The target was a DUF4304 domain-containing protein from Micromonospora.

Target sequence: MTAQDAYHSVLRDVVAPALREMGFKGSGKLYRLDDEKCWVRLGFQSSVSNSAARVKFTVNLLVADKDAWTGSRDEKHYLPEVPSPNISYGQPFWWERIGALMPSGRDHWWTITDPLVASNVALEVVAAVRKFALPALIAQRDATSGS

Starting minibinder sequence: MTEEQKKLKKQVEDMKKQIEKVPEENSGELDQLLENAKFYLKFATAKNTDELAKKNLKIKIKEFKEVLKKL

Folding the sequences together gives this model.
């Protein structure tokens, strides 16, 4: 089993079910919280240096007002109907990597080399999303929807 | 493909090679800028070239070079 196979397996079997219990919808590397006013999205981004022996990845977060996104699409016709959490589109859209939300405040990437490591990493990712990513998405969604 | 488009494509290809030379702990912002550049490159080099995507591609290439200098 390659490191990429192990990564995809724990995303499917451990991470995805846990994210869905938190209220996310989606699968694989792309997840969302449904909202009337905002795109609220979480994505897994793999490093360009990944190989069969080693996978490095992180978590990206996006909150975008739907009306503002539509307005941007009217000007920039190449933009997709639904923004990807793995692309930083710039202002006025909120985008952040999970490491900036964690206690260290430093960019944070996980590394998988084999299935045992993958199992431990999956638990760490779920904990980080629950503790840091989900609250930040909710807070930013509420802030973007106004008061 | 125009000469400008070939140059832009070459610059993006070079960005990937440059990331491979950077210590793993310093590469995350560069990885993100490359992903953004690849996104815009698709539209900047299409038959029906998108000029705004080309402008944004050039911005991401410039930002990449600036981040790399700090390392």
């Amino acid at each position: 089993m390659t490191a990429q196979d192990a990564y995809h397996s724990v995303l499917r079997d451990v991470v995805a079910p846990a994210l869905r219990e938190m209220g996310f919808k989606g699968s694989g590397k792309l997840y969302r919280l449904d909202d009337e006013k905002c795109w609220v999205r979480l994505g897994f981004q793999s490093s360009v240096s990944n190989s069969a022996a080693r996978v490095k990845f992180t978590v990206n977060l996006l909150v975008a007002d739907k009306d503002a996104w539509t307005g941007s699409r009217d000007e920039k016709h190449y933009l997709p109907e639904v923004p990807s959490p793995n692309i930083s589109y710039g202002q006025p859209f909120w985008w952040e990597r999970i490491g900036a939300l964690m206690p260290s405040g430093r960019d944070h990437w996980w590394t998988i080399t084999d299935p045992l490591v993958a199992s431990n990493v999956a638990l760490e990712v779920v904990a980080a999303v629950r503790k840091f990513a989900l609250p930040a998405l909710i807070a930013q969604r509420d802030a973007t929807s106004g008061s | 493909m125009t000469e400008e488009q070939k140059k832009l494509k070459k610059q993006v290809e070079d960005m990937k090679k440059q990331i491979e030379k950077v210590p793993e702990e310093n590469s995350g912002e560069l990885d993100q800028l490359l992903e953004n550049a690849k996104f815009y490159l698709k539209f900047a080099t299409a038959k029906n070239t998108d000029e705004l995507a080309k402008k944004n591609l050039k911005i991401k290439i410039k930002e990449f070079k600036e981040v790399l200098k700090k390392l």

Nothing here was tested at the bench: the structures and all changes in binding were computed.

## Mutant 1: E24P+F39Y

We begin with E24P+F39Y, compared with the reference, meaning the best design so far, here the starting one. Both positions lay in binder helix 2. E24 formed a salt bridge with target R54 and met K56 through packing and a backbone hydrogen bond, while F39 rested against target Y78, L79, I87 and Y89.

The mutant came out behind in the prediction and could not be placed reliably on the target. Proline removes a charge and a backbone NH, and tyrosine brings a hydroxyl to a largely nonpolar patch. Either could have been responsible.

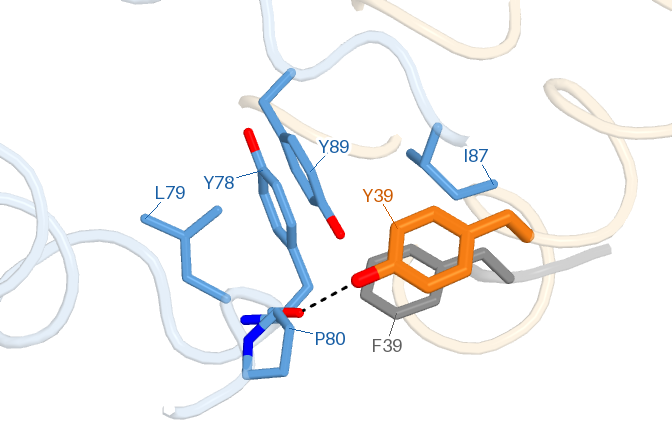
F39Y is shown with target Y78, L79, P80, I87 and Y89, the old side chain in gray, the new in orange and the target residues in blue. Here and below, any dashes link polar atoms that lie close in one sampled model; a bond that most other predictions lack is treated as absent in the text.

## Mutant 2: I19T

In binder helix 1, I19T replaced an isoleucine that leaned on V48, in a target loop.

Predicted binding was essentially unchanged. T19 still touched V48, probably because threonine keeps a branched shape and a methyl group.

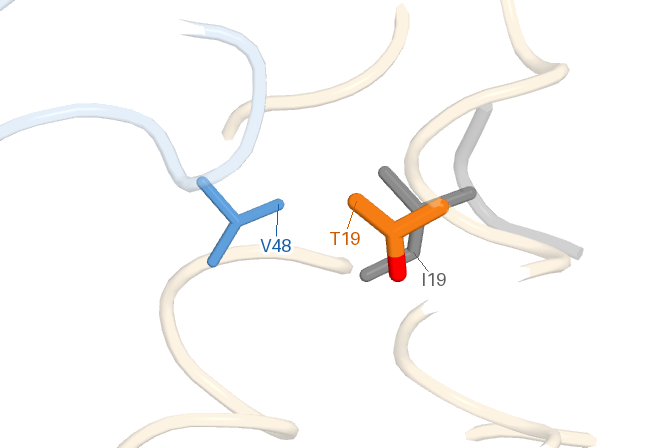
I19T appears beside target V48.

## Mutant 3: F43M

Back in helix 2, F43M exchanged a ring that lay against target Y78 for a flexible, sulfur-containing chain.

The prediction put this mutant level with the reference. M43 also met Y78, suggesting that a nonpolar side chain could serve here without being aromatic.

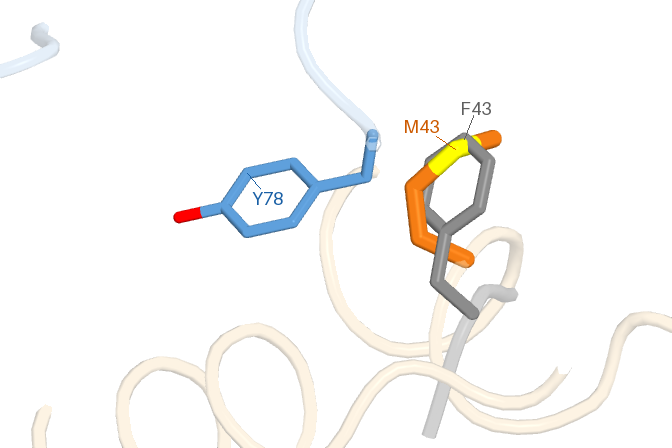
F43M is drawn with target Y78.

## Mutant 4: Q32K+F39Y

Here F39Y was paired with Q32K. Binder Q32 hydrogen-bonded to the backbone of target N86 and lay against W95, while F39 occupied the patch of Y78, L79, I87 and Y89.

This pair was predicted to bind more weakly, with no dependable bound arrangement. Lysine may have been a poor substitute for the amide's hydrogen bonding. You might suspect F39Y, shared with mutant 1, but it was never tested alone.

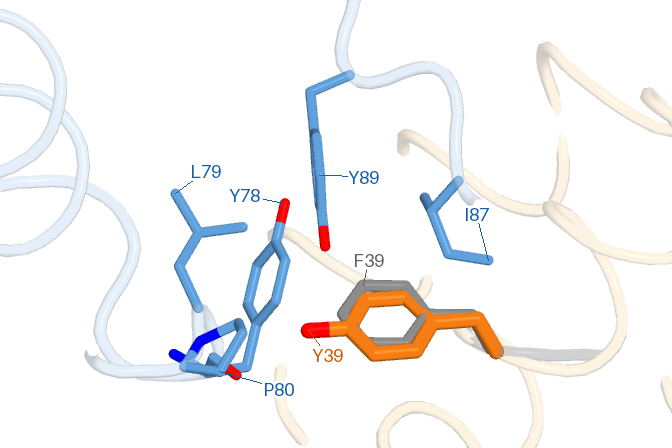
F39Y, with the mutant laid onto the reference's pose, is shown near target Y78, L79, P80, I87 and Y89.

## Mutant 5: N36F

N36F put a large aromatic ring in helix 2, where asparagine had hydrogen-bonded to the backbone of target S88.

The predicted effect was negative, and the binder's position became uncertain. A phenylalanine side chain cannot make that bond, and it may also have crowded the target loop.

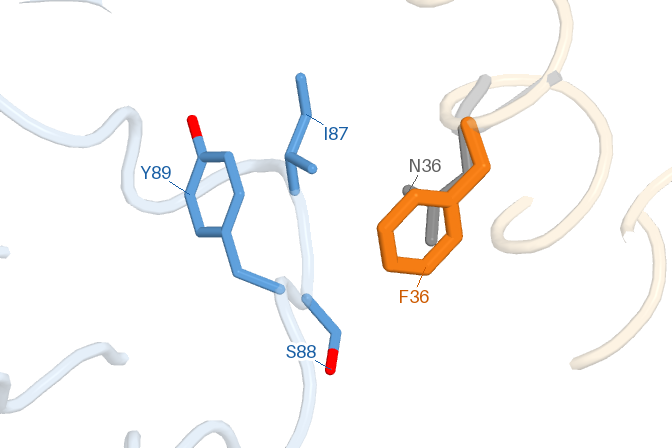
N36F is seen with target I87, S88 and Y89.

## Mutant 6: F43K

With F43K, the binder phenylalanine resting on target Y78 gave way to a charged residue.

The replacement was predicted to impair binding, and no trustworthy complex emerged. Lysine is long and flexible like the tolerated methionine, so the likely trouble was its charged tip in a spot suited to nonpolar contact.

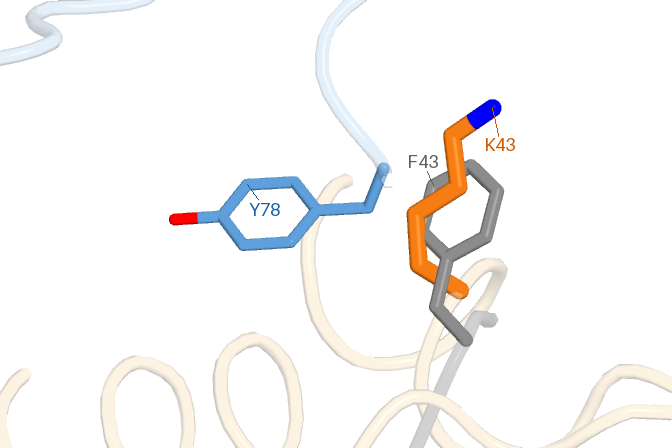
F43K is shown next to target Y78.

## Mutant 7: A53D

Moving to binder helix 3, A53D replaced a small alanine that also touched target Y78.

This mutant was predicted to bind worse, and its docking was unresolved. Aspartate adds both bulk and charge, and either might have been unwelcome so near the ring.

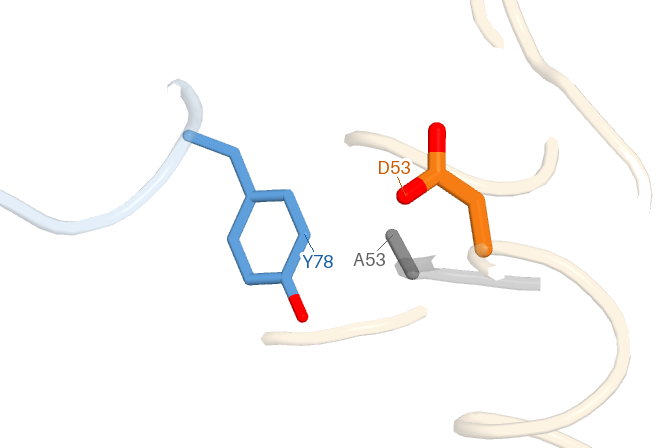
A53D is drawn alongside target Y78.

## Mutant 8: F39N+Y40F

F39N+Y40F changed neighbors in helix 2. F39 touched target Y78, L79, I87 and Y89, and Y40 sat against Y78.

In the prediction the pair fell behind, leaving no reliable contacts to inspect. Trading the ring at 39 for a small amide looked more disruptive than removing the hydroxyl at 40, but the two effects were not separated.

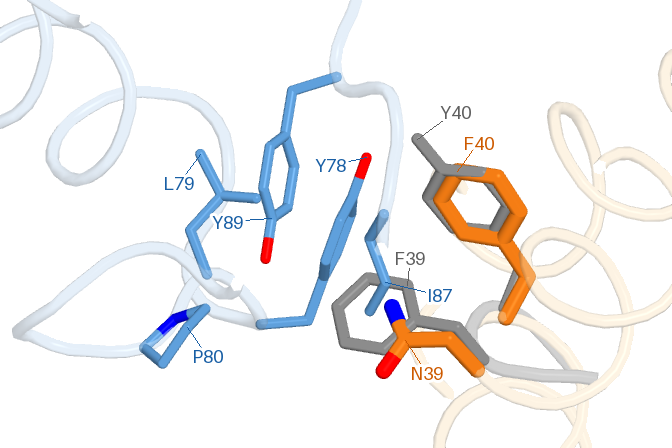
F39N+Y40F is shown with target Y78, L79, P80, I87 and Y89.

## Mutant 9: A53L

A53L revisited the binder alanine beside target Y78, this time with a larger nonpolar side chain.

Weaker binding was predicted, without a convincing placement. Since charged aspartate and nonpolar leucine both fared poorly, the simplest inference was a lack of room.

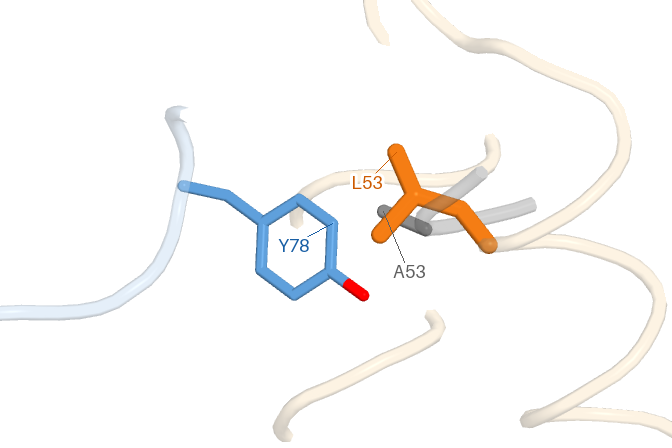
A53L appears with target Y78.

## Mutant 10: D31K

D31K reversed a charge in helix 2. The aspartate hydrogen-bonded to the backbone of target V48 and lay against W109.

The predicted effect on binding was negative, and the complex was too uncertain to read. Lysine's side chain cannot accept a hydrogen bond as a carboxylate can, which plausibly cost the binder its hold on this loop.

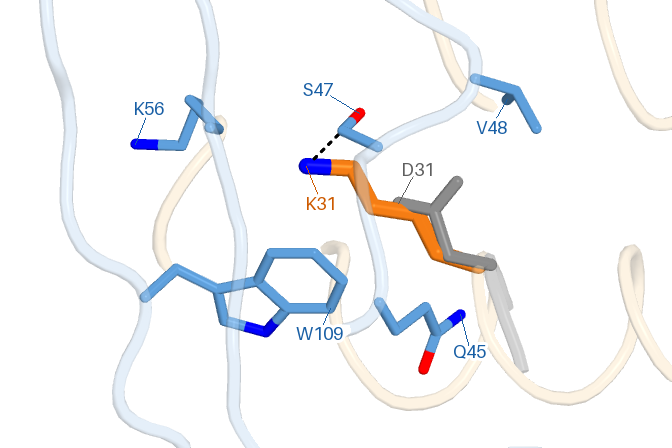
D31K is seen among target Q45, S47, V48, K56 and W109.

## Mutant 11: N36G

N36G removed the binder side chain at the position that hydrogen-bonded to the backbone of target S88.

It came out behind in the prediction, with no well-defined binding mode. Glycine can destabilize a helix, but what it shared with phenylalanine was the missing polar group, pointing to that hydrogen bond as the common loss.

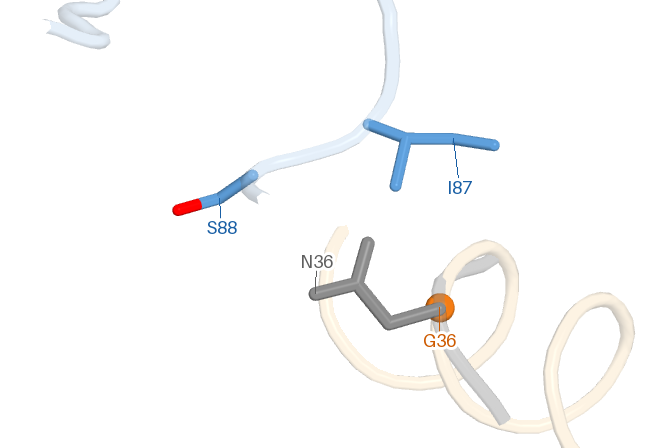
N36G is shown with target I87 and S88.

## Mutant 12: E20K

E20K reversed a charge in binder helix 1, at a glutamate that had no consistent contact with the target.

This mutant was predicted to bind far more tightly, and it became the reference. K20 only grazed target V48 and S49, too little to explain so large a gain. The change in charge may have favored the binder's fold or its approach to the target, but that was conjecture.

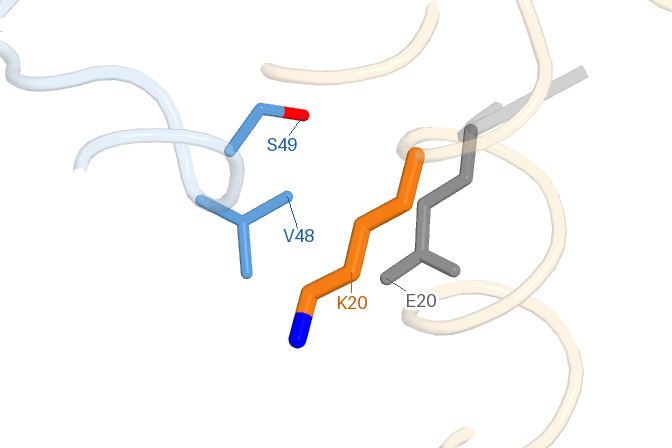
E20K is drawn near target V48 and S49.

## Mutant 13: D31E

D31E lengthened the acidic side chain at binder position 31 by one carbon. In the reference, now carrying K20, D31 hydrogen-bonded to target S47 and the V48 backbone, and nestled against S47 and W109.

The replacement was predicted to improve binding and was carried forward. E31 kept all those contacts. Elsewhere, binder G28 gained a backbone hydrogen bond to target R97, while binder E24 lost its packing against R54. Perhaps the extra reach let the helix settle more favorably while keeping the carboxylate that lysine had lacked.

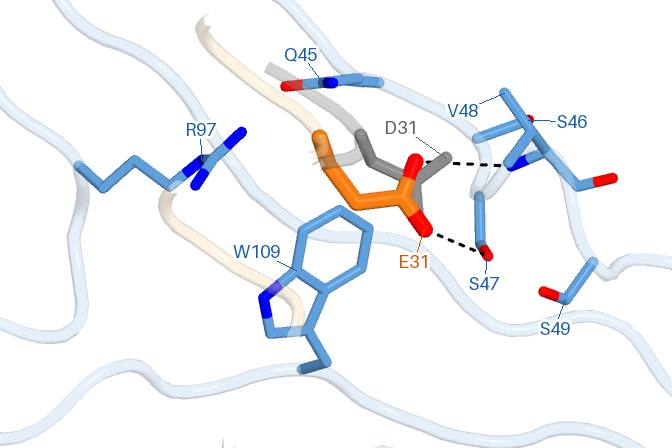
D31E is shown with target Q45, S46, S47, V48, S49, R97 and W109.

## Mutant 14: E35D

E35D made the opposite exchange one helical turn along, shortening a binder glutamate that rested against Q45 on a target strand.

The mutant came out far behind in the prediction, even though D35 formed a hydrogen bond to Q45. That bond may not have made up for the longer chain's packing, or for aspartate's poorer fit in a helix. The contacts alone did not account for the size of the drop.

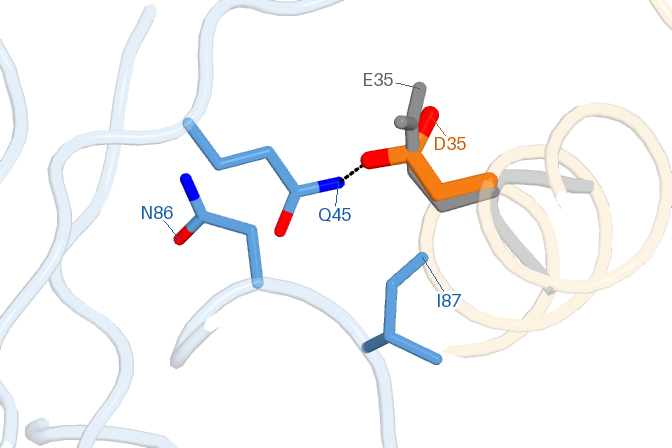
E35D appears with target Q45, N86 and I87.

## Mutant 15: N36D

N36D swapped an amide for a similarly sized carboxylate at the binder position bonded to the backbone of target S88.

The prediction showed no real difference, so the reference stayed. D36 kept the hydrogen bond and also nestled against S88. Unlike phenylalanine and glycine, aspartate retained an oxygen to accept a bond, which probably explained why it was tolerated.

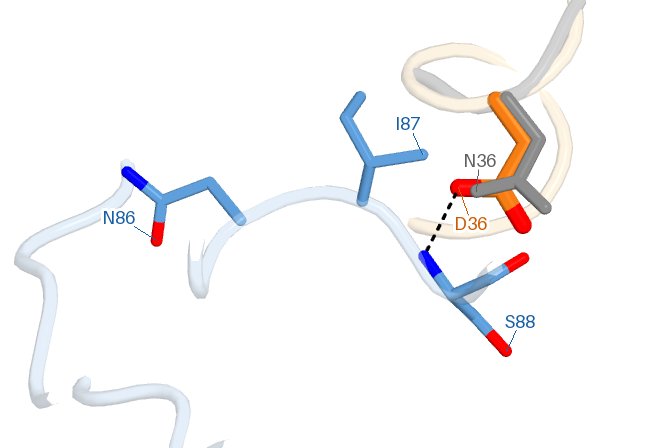
N36D is seen beside target N86, I87 and S88.

## Mutant 16: L34Y+N36D

L34Y+N36D combined that aspartate with a tyrosine in the same helix. Binder L34 leaned on target V48, and N36 bonded to the S88 backbone.

The pair was predicted to bind better and became the reference. Y34 stayed against V48, D36 bonded to and touched S88, and binder K16 gained contact with V48. Because N36D alone had been neutral, L34Y was the likely source of the gain, perhaps by covering V48 more fully, although the two could have cooperated.

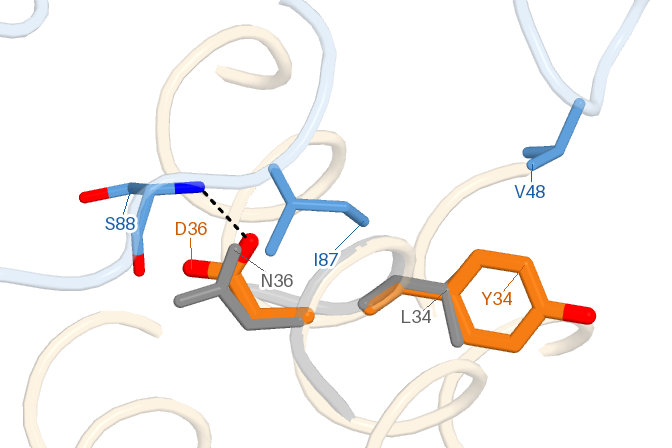
L34Y+N36D is shown with target V48, I87 and S88.

## What the predictions favored

The best design overall carried E20K+D31E+L34Y+N36D. It was predicted to bind far better than the start, with a confidently modelled interface.

Final minibinder sequence: MTEEQKKLKKQVEDMKKQIKKVPEENSGELEQLYEDAKFYLKFATAKNTDELAKKNLKIKIKEFKEVLKKL

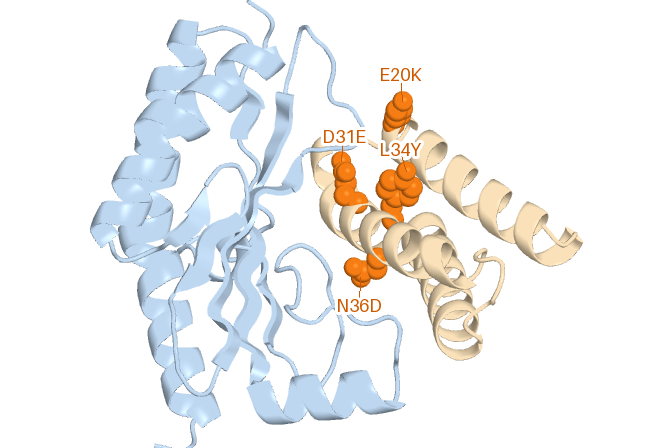
The whole final complex is shown with the target pale blue, the binder pale orange and the side chains that differ from the start as orange spheres.

So what did this target want? Around target Y78, the predictions favored nonpolar contact from binder F39, Y40, F43 and A53. Position 43 accepted methionine but not lysine, and 53 did best kept small. Every mutant altering F39 was predicted to bind worse, though each carried another replacement. Those companions included changes to E24, which paired with target R54, and Q32, which bonded to N86, so keeping these was the cautious choice.

Around target V48, the favored binder had tyrosine at 34, isoleucine or threonine at 19, and lysine at 20, whose large predicted benefit remained unexplained.

Along helix 2, the predictions favored hydrogen-bond acceptors of suitable length: glutamate at 31 for target S47 and the V48 backbone, and asparagine or aspartate at 36 for the S88 backbone. They argued against lysine at 31, phenylalanine or glycine at 36, and especially against shortening the glutamate at 35.